Interviewer: The target is a lipoyl-binding domain-containing protein from Vagococcus acidifermentans: MNDMKQQVTYPQLSQKSDKGMLVAWHKEVGQPVTAGEVLYEVETEKAVHQIESLYSGILAEVLKEEGEELTNGDILALIEEVVS

The starting antibody Fv is: VH: EVQLQESGPSLVKPSQTLSLTCSVTGDSISGKAWSWIRKFPGNKLEYMGYIWSSDYKYYHPSLKSRISITRDTSKNQYYLQLNSVTTEDTATYYCARGGGKYWGQGTSVTVSS VL: DIVLTQSPATLSVTPGDSVSLSCRASQSVRNTLHWYQQKSHESPRLLIKYASTLLSGIPSRFSGSGSGTDFTLSINSVETEDFGMYFCQQRSGRISTFGGGTKLEIK

Predicted structure:
Amino acid sequence: MNDMKQQVTYPQLSQKSDKGMLVAWHKEVGQPVTAGEVLYEVETEKAVHQIESLYSGILAEVLKEEGEELTNGDILALIEEVVS
Amino acid sequence: EVQLQESGPSLVKPSQTLSLTCSVTGDSISGKAWSWIRKFPGNKLEYMGYIWSSDYKYYHPSLKSRISITRDTSKNQYYLQLNSVTTEDTATYYCARGGGKYWGQGTSVTVSS
Amino acid sequence: DIVLTQSPATLSVTPGDSVSLSCRASQSVRNTLHWYQQKSHESPRLLIKYASTLLSGIPSRFSGSGSGTDFTLSINSVETEDFGMYFCQQRSGRISTFGGGTKLEIK
Repeated sequence: MNDMKQQVTYPQLSQKSDKGMLVAWHKEVGQPVTAGEVLYEVETEKAVHQIESLYSGILAEVLKEEGEELTNGDILALIEEVVS
Repeated sequence: EVQLQESGPSLVKPSQTLSLTCSVTGDSISGKAWSWIRKFPGNKLEYMGYIWSSDYKYYHPSLKSRISITRDTSKNQYYLQLNSVTTEDTATYYCARGGGKYWGQGTSVTVSS
Repeated sequence: DIVLTQSPATLSVTPGDSVSLSCRASQSVRNTLHWYQQKSHESPRLLIKYASTLLSGIPSRFSGSGSGTDFTLSINSVETEDFGMYFCQQRSGRISTFGGGTKLEIK
């Protein structure tokens, strides 16, 4: 169901630039993700950032590959929340 | 299906500029990160630097004064320039896409008078 | 800045042996440690990313473990195609570094 899937979006990390480069995924499709767990890393002009998941569930889909450029608001992945 | 191939001279004289080209097929270089890595005699690998936007480049600090990485999206190519080479720059040079899955075949460069 | 020390430098084994290759980082790299295989006259081949994630198409006899500063690549029952060089790589921050390599050779 669509309301069970959460969009992982690239946040604005700097007022000066909304661009980043996806350095790494720390999870693969089908793996469980816990909120607060590092989900991916992104490089900006200034630094490399580890970005935590806002959601718990299963990583259902990855929409950006490592090495791809990201812009603020891009959807990187879908997490399927499990209601228990 | 992504393929990278290095091209350029195999012999360069000391104090000259080494210029290499990486040609990419099977994907666009726009919106992705691209790197240069070299392997010295004796199997030591060195990560030289990368480019992921015309404005965003990062170079190994030991090379920063003499390295330049640029790209031409219309040719789907990116480039290495290494100025003022010495015999210590003799190595096999690889181009690679960010993430480490895709590498060129490598090109051997000897710096000798 | 971050030095990766691989040991042993050379490991001589008979096909069918199980082996472990060590990579020690000079400071914590958490899990941002990757393993490559390089055979003669070939480019490096990524085997394992993030300490333990096996890439698609890599045989299941390869596995990785560790976090922080101590990492291990294991090969369960070495096959003749596995002989060659193995490098660890870290990407903590912007500077990536490689270990000096372990040569896996036939005894």

Where is the site?

Designer: On strands and loops where the target's M21 and V23 lie among glutamates, including E43, E65 and E66. Numbering is sequential along each chain; antibody residues are marked heavy or light, and unmarked ones are the target's. All structures and binding outcomes here are computed, not measured.

Interviewer: The first trial is heavy K32S, in CDR-H1, where the lysine rests against E68. What happens?

Designer: Predicted binding is reduced, and the variant has no reliable pose. Losing a positive charge beside an acidic patch may be responsible.

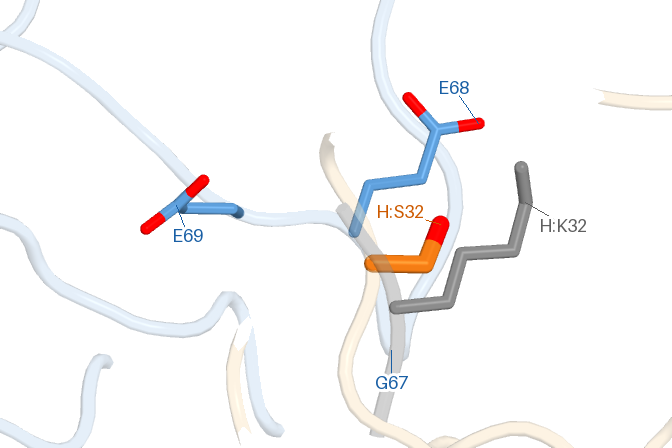
Heavy K32S near G67, E68 and E69, with the old side chain gray, the new one orange and target residues blue. Dashes in these pictures mark polar contacts in a single prediction; the description keeps to bonds found in a majority of the models.

Interviewer: Heavy G98F changes a CDR-H3 glycine that only grazes E66 and G67.

Designer: Predicted binding is greatly improved, making this the parent sequence, the base for further substitutions. The phenylalanine lies against M21, V23 and G67, probably covering hydrophobic surface that glycine leaves bare.

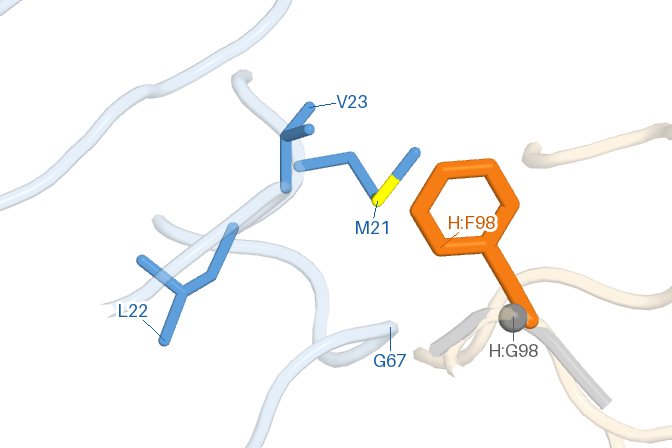
Heavy G98F with M21, V23 and G67.

Interviewer: What about heavy W52R, heavy F98L and light R91Y together? The CDR-H2 tryptophan covers K19, G20, M21, T44 and E69 and hydrogen-bonds to E43. Heavy F98 touches M21, V23 and G67, and light R91 brushes V23.

Designer: Predicted binding is sharply reduced. The new arginine touches only M21, the leucine misses V23, and the tyrosine finds no lasting contact. Lost aromatic packing is a plausible cause, though no single substitution can be blamed.

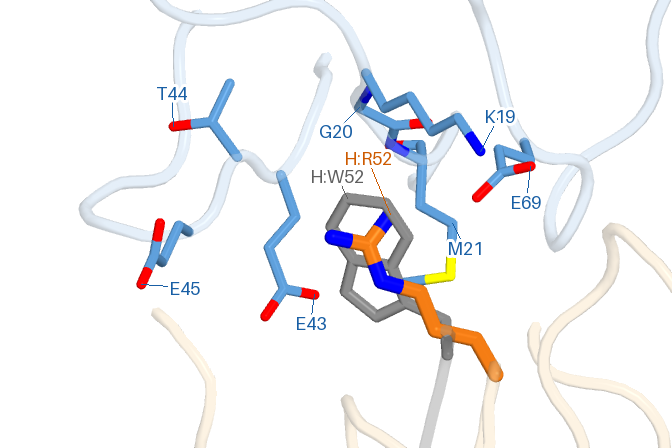
Heavy W52R with K19, G20, M21, E43, T44 and E69.

Interviewer: And heavy A33N? This CDR-H1 alanine nestles against M21 and G67, with a backbone hydrogen bond to G67.

Designer: Here predicted binding is strongly reduced. The backbone bond survives, but packing against G67 goes, as does heavy W52's bond to E43. A larger, polar side chain probably crowds this spot and unsettles its neighbours.

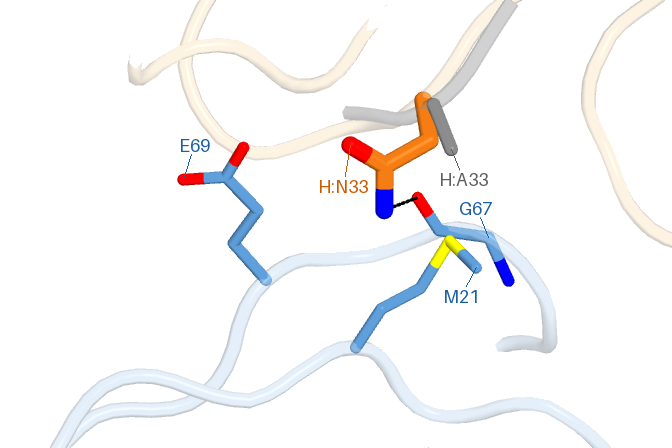
Heavy A33N with M21, G67 and E69.

Interviewer: Heavy D55E lengthens a CDR-H2 residue that makes no persistent target contact.

Designer: Predicted binding is improved, and this becomes the parent sequence. The glutamate makes no steady contact either. Heavy F98 and light Y50 now lean on E66, while light K49 loses its salt bridge there. These shifts don't clearly explain the gain.

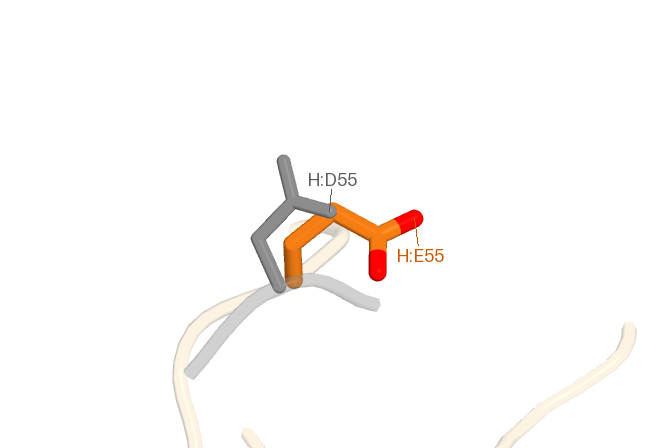
Heavy D55E, with no target residue close enough to draw.

Interviewer: How does heavy Y50V fare? That CDR-H2 tyrosine touches M21 and hydrogen-bonds to E43.

Designer: Predicted binding is reduced by a wide margin. Valine loses touch with the target, and heavy W52 loses its E43 bond and T44 contact. Valine is presumably too short, and its side chain cannot donate a hydrogen bond.

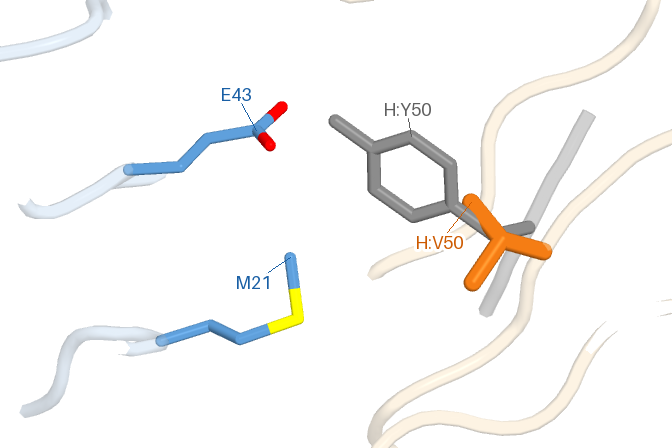
Heavy Y50V with M21 and E43.

Interviewer: Take heavy K101Y, light Y50L and light T53S together. The lysine forms a salt bridge with E65. In CDR-L2, the tyrosine touches A24 and hydrogen-bonds to E66 and the W25 backbone, while the threonine bonds to E28.

Designer: Predicted binding is essentially unchanged, so the parent sequence stays. Those polar links vanish, but the leucine meets H26 and K27, and the serine still touches E28. New links from light R91 to E66 and light S92 to E41 may compensate.

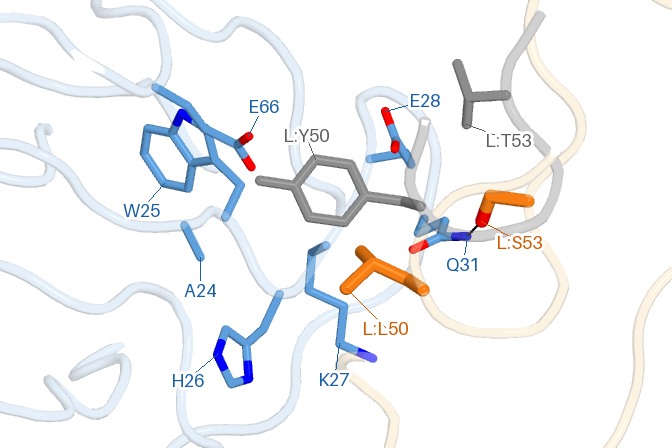
Light Y50L and light T53S with A24, W25, H26, K27, E28 and E66.

Interviewer: Heavy G99S alters a CDR-H3 glycine with no regular target contact.

Designer: That leaves predicted binding about unchanged, and it isn't adopted here. The serine hydrogen-bonds to E65, but perhaps this merely replaces a bond to water.

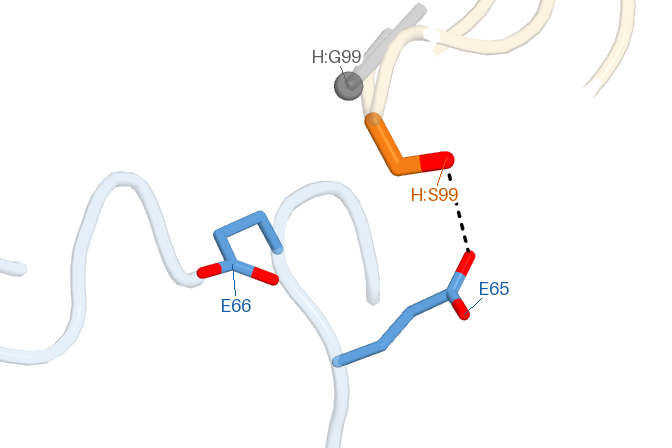
Heavy G99S with E65 and E66.

Interviewer: What does heavy Y50E do, replacing the tyrosine that contacts M21 and E43?

Designer: Predicted binding is severely reduced, and no dependable pose emerges. A negative charge in place of a hydrogen-bond donor would likely repel E43.

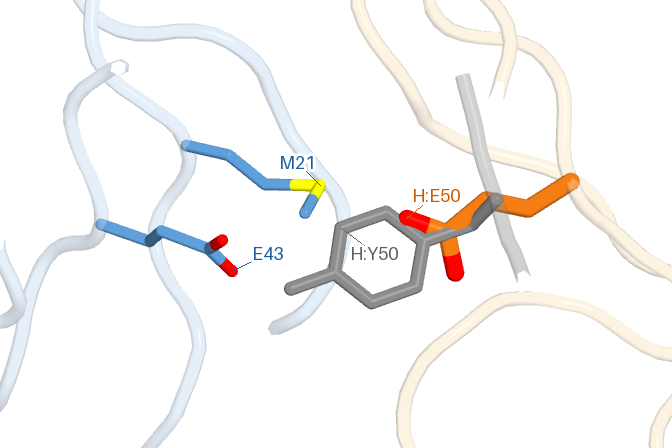
Heavy Y50E with M21 and E43.

Interviewer: Light R94I changes a CDR-L3 arginine lying against E43 and V48.

Designer: The result is reduced predicted binding. Isoleucine keeps only V48, and heavy W52 loses packing against E43 and T44. Arginine's reach and charge probably suit this acidic edge better.

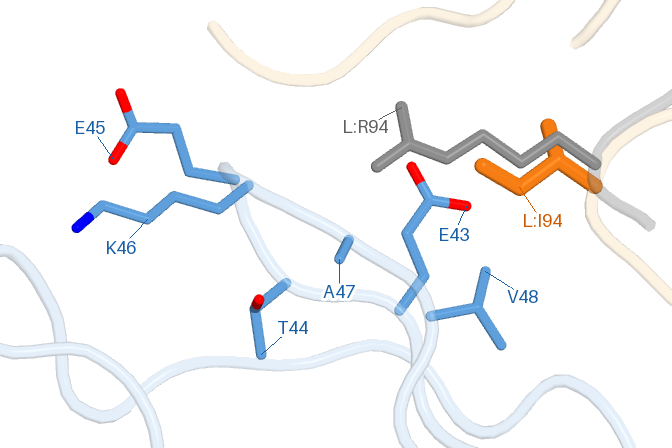
Light R94I with E43, T44, E45 and V48.

Interviewer: And heavy K32T? In this parent sequence, the lysine just skims G67 and E68.

Designer: Predicted binding is reduced. Threonine skims the same residues, while heavy K101 loses its E65 salt bridge. With serine also unfavorable, the lysine's charge may help even without close contact.

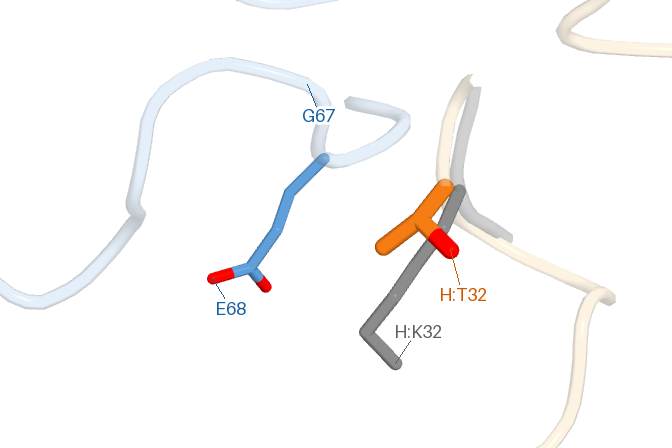
Heavy K32T with G67 and E68.

Interviewer: Heavy F98V replaces the ring spanning M21, V23, E66 and G67.

Designer: With valine, predicted binding is much reduced. Only M21 and G67 remain in reach, and light Y50 lets go of E66. Hydrophobicity alone seems insufficient; the ring's size probably matters.

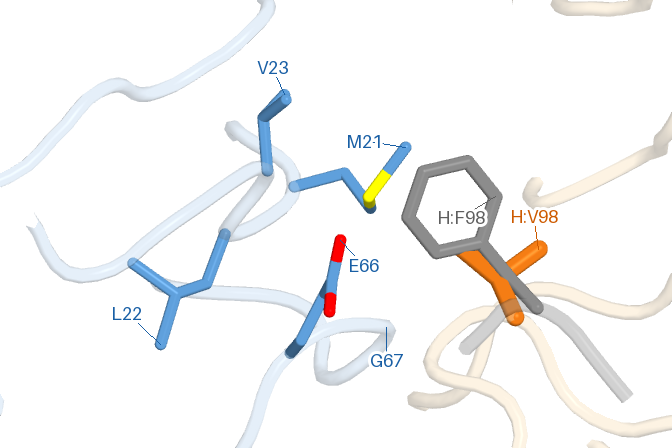
Heavy F98V with M21, V23, E66 and G67.

Interviewer: Suppose heavy Y50H, heavy G99S and light S52K come together. The tyrosine contacts M21 and bonds to E43; the other two have no steady target contact.

Designer: Predicted binding is improved, and all three enter the parent sequence. Histidine, also a ring that can donate a hydrogen bond, preserves the tyrosine's contacts. The serine grazes E66, and the lysine makes no lasting contact. Elsewhere, heavy Y56 bonds to S17, and light S92 and light G93 to E41. Heavy G99S alone made little difference, but the credit cannot be assigned further.

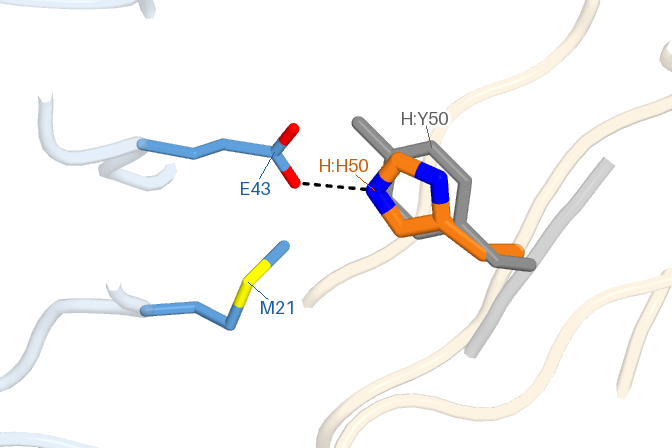
Heavy Y50H with M21 and E43.

Interviewer: What of light Y50F? The tyrosine now lies against W25, E28 and E66, hydrogen-bonding to E66 and the W25 backbone.

Designer: Predicted binding is reduced. Phenylalanine touches only A24, and heavy F98 loses E66. The hydroxyl probably anchors the ring, although the earlier combination containing light Y50L suggests its loss can be offset.

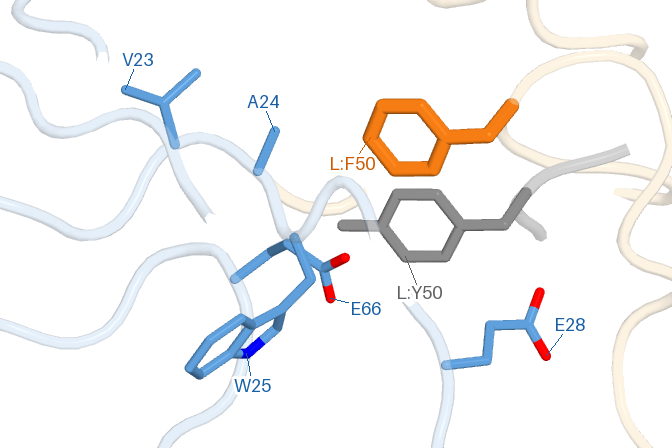
Light Y50F with A24, W25, E28 and E66.

Interviewer: Consider heavy G31N, heavy F98N and light R91E together. The glycine's backbone bonds to E69's, the phenylalanine covers M21, V23, E66 and G67, and the arginine brushes V23, A24 and E66.

Designer: Predicted binding is heavily reduced, with no trustworthy pose. Losing the ring and adding an acid near E66 could both hurt, but the three effects cannot be separated.

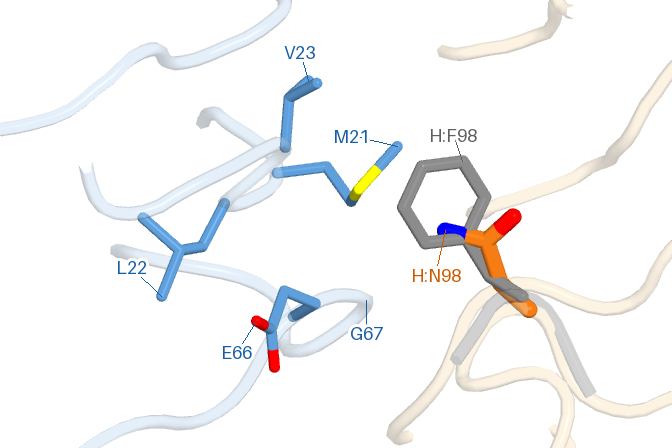
Heavy F98N laid onto the earlier design's pose, with M21, V23, E66 and G67.

Interviewer: Heavy Y58T swaps a CDR-H2 tyrosine that makes only glancing contact with E43.

Designer: Predicted binding is effectively unchanged, and the substitution isn't kept. Threonine hydrogen-bonds to E43, perhaps adding little because heavy H50 and heavy W52 already do.

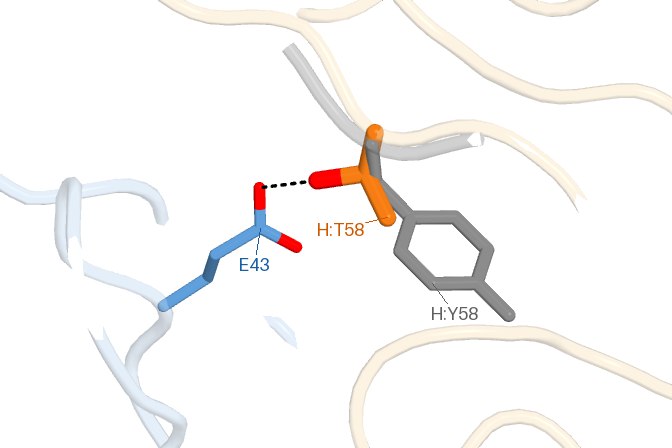
Heavy Y58T with E43.

Interviewer: Which design is best overall?

Designer: The one carrying heavy Y50H, heavy D55E, heavy G98F, heavy G99S and light S52K. Its modelled interface is confident, and its predicted binding is greatly improved over the start: VH: EVQLQESGPSLVKPSQTLSLTCSVTGDSISGKAWSWIRKFPGNKLEYMGHIWSSEYKYYHPSLKSRISITRDTSKNQYYLQLNSVTTEDTATYYCARFSGKYWGQGTSVTVSS VL: DIVLTQSPATLSVTPGDSVSLSCRASQSVRNTLHWYQQKSHESPRLLIKYAKTLLSGIPSRFSGSGSGTDFTLSINSVETEDFGMYFCQQRSGRISTFGGGTKLEIK

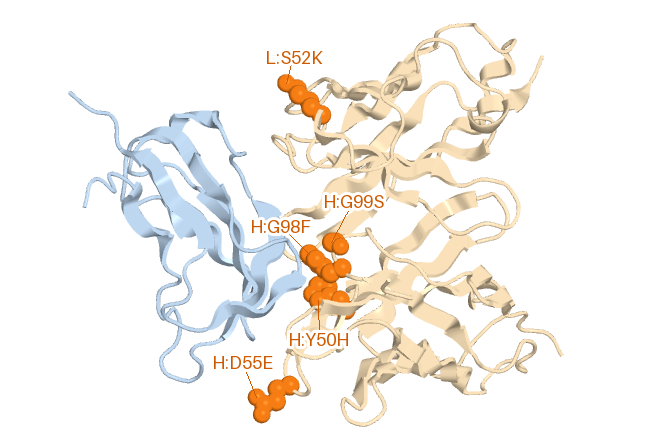
The final complex, with the target pale blue, the binder pale orange and side chains that differ from the start as orange spheres.

Interviewer: So what does this target want?

Designer: The predictions favor aromatic cover around M21: phenylalanine at heavy 98, reaching V23, and a hydrogen-bonding ring at heavy 50, facing E43. Heavy W52 spreads broadly alongside, though it is never changed alone. Heavy 33 suits a small residue beside G67.

Around that core, they favor tyrosine at light 50 and positive side chains at heavy 32 and light 94, while heavy R97 pairs with E65. They disfavor shrinking the central rings to valine, crowding heavy 33 or pointing an acid at E43. An extra hydrogen bond to a glutamate need not improve predicted binding.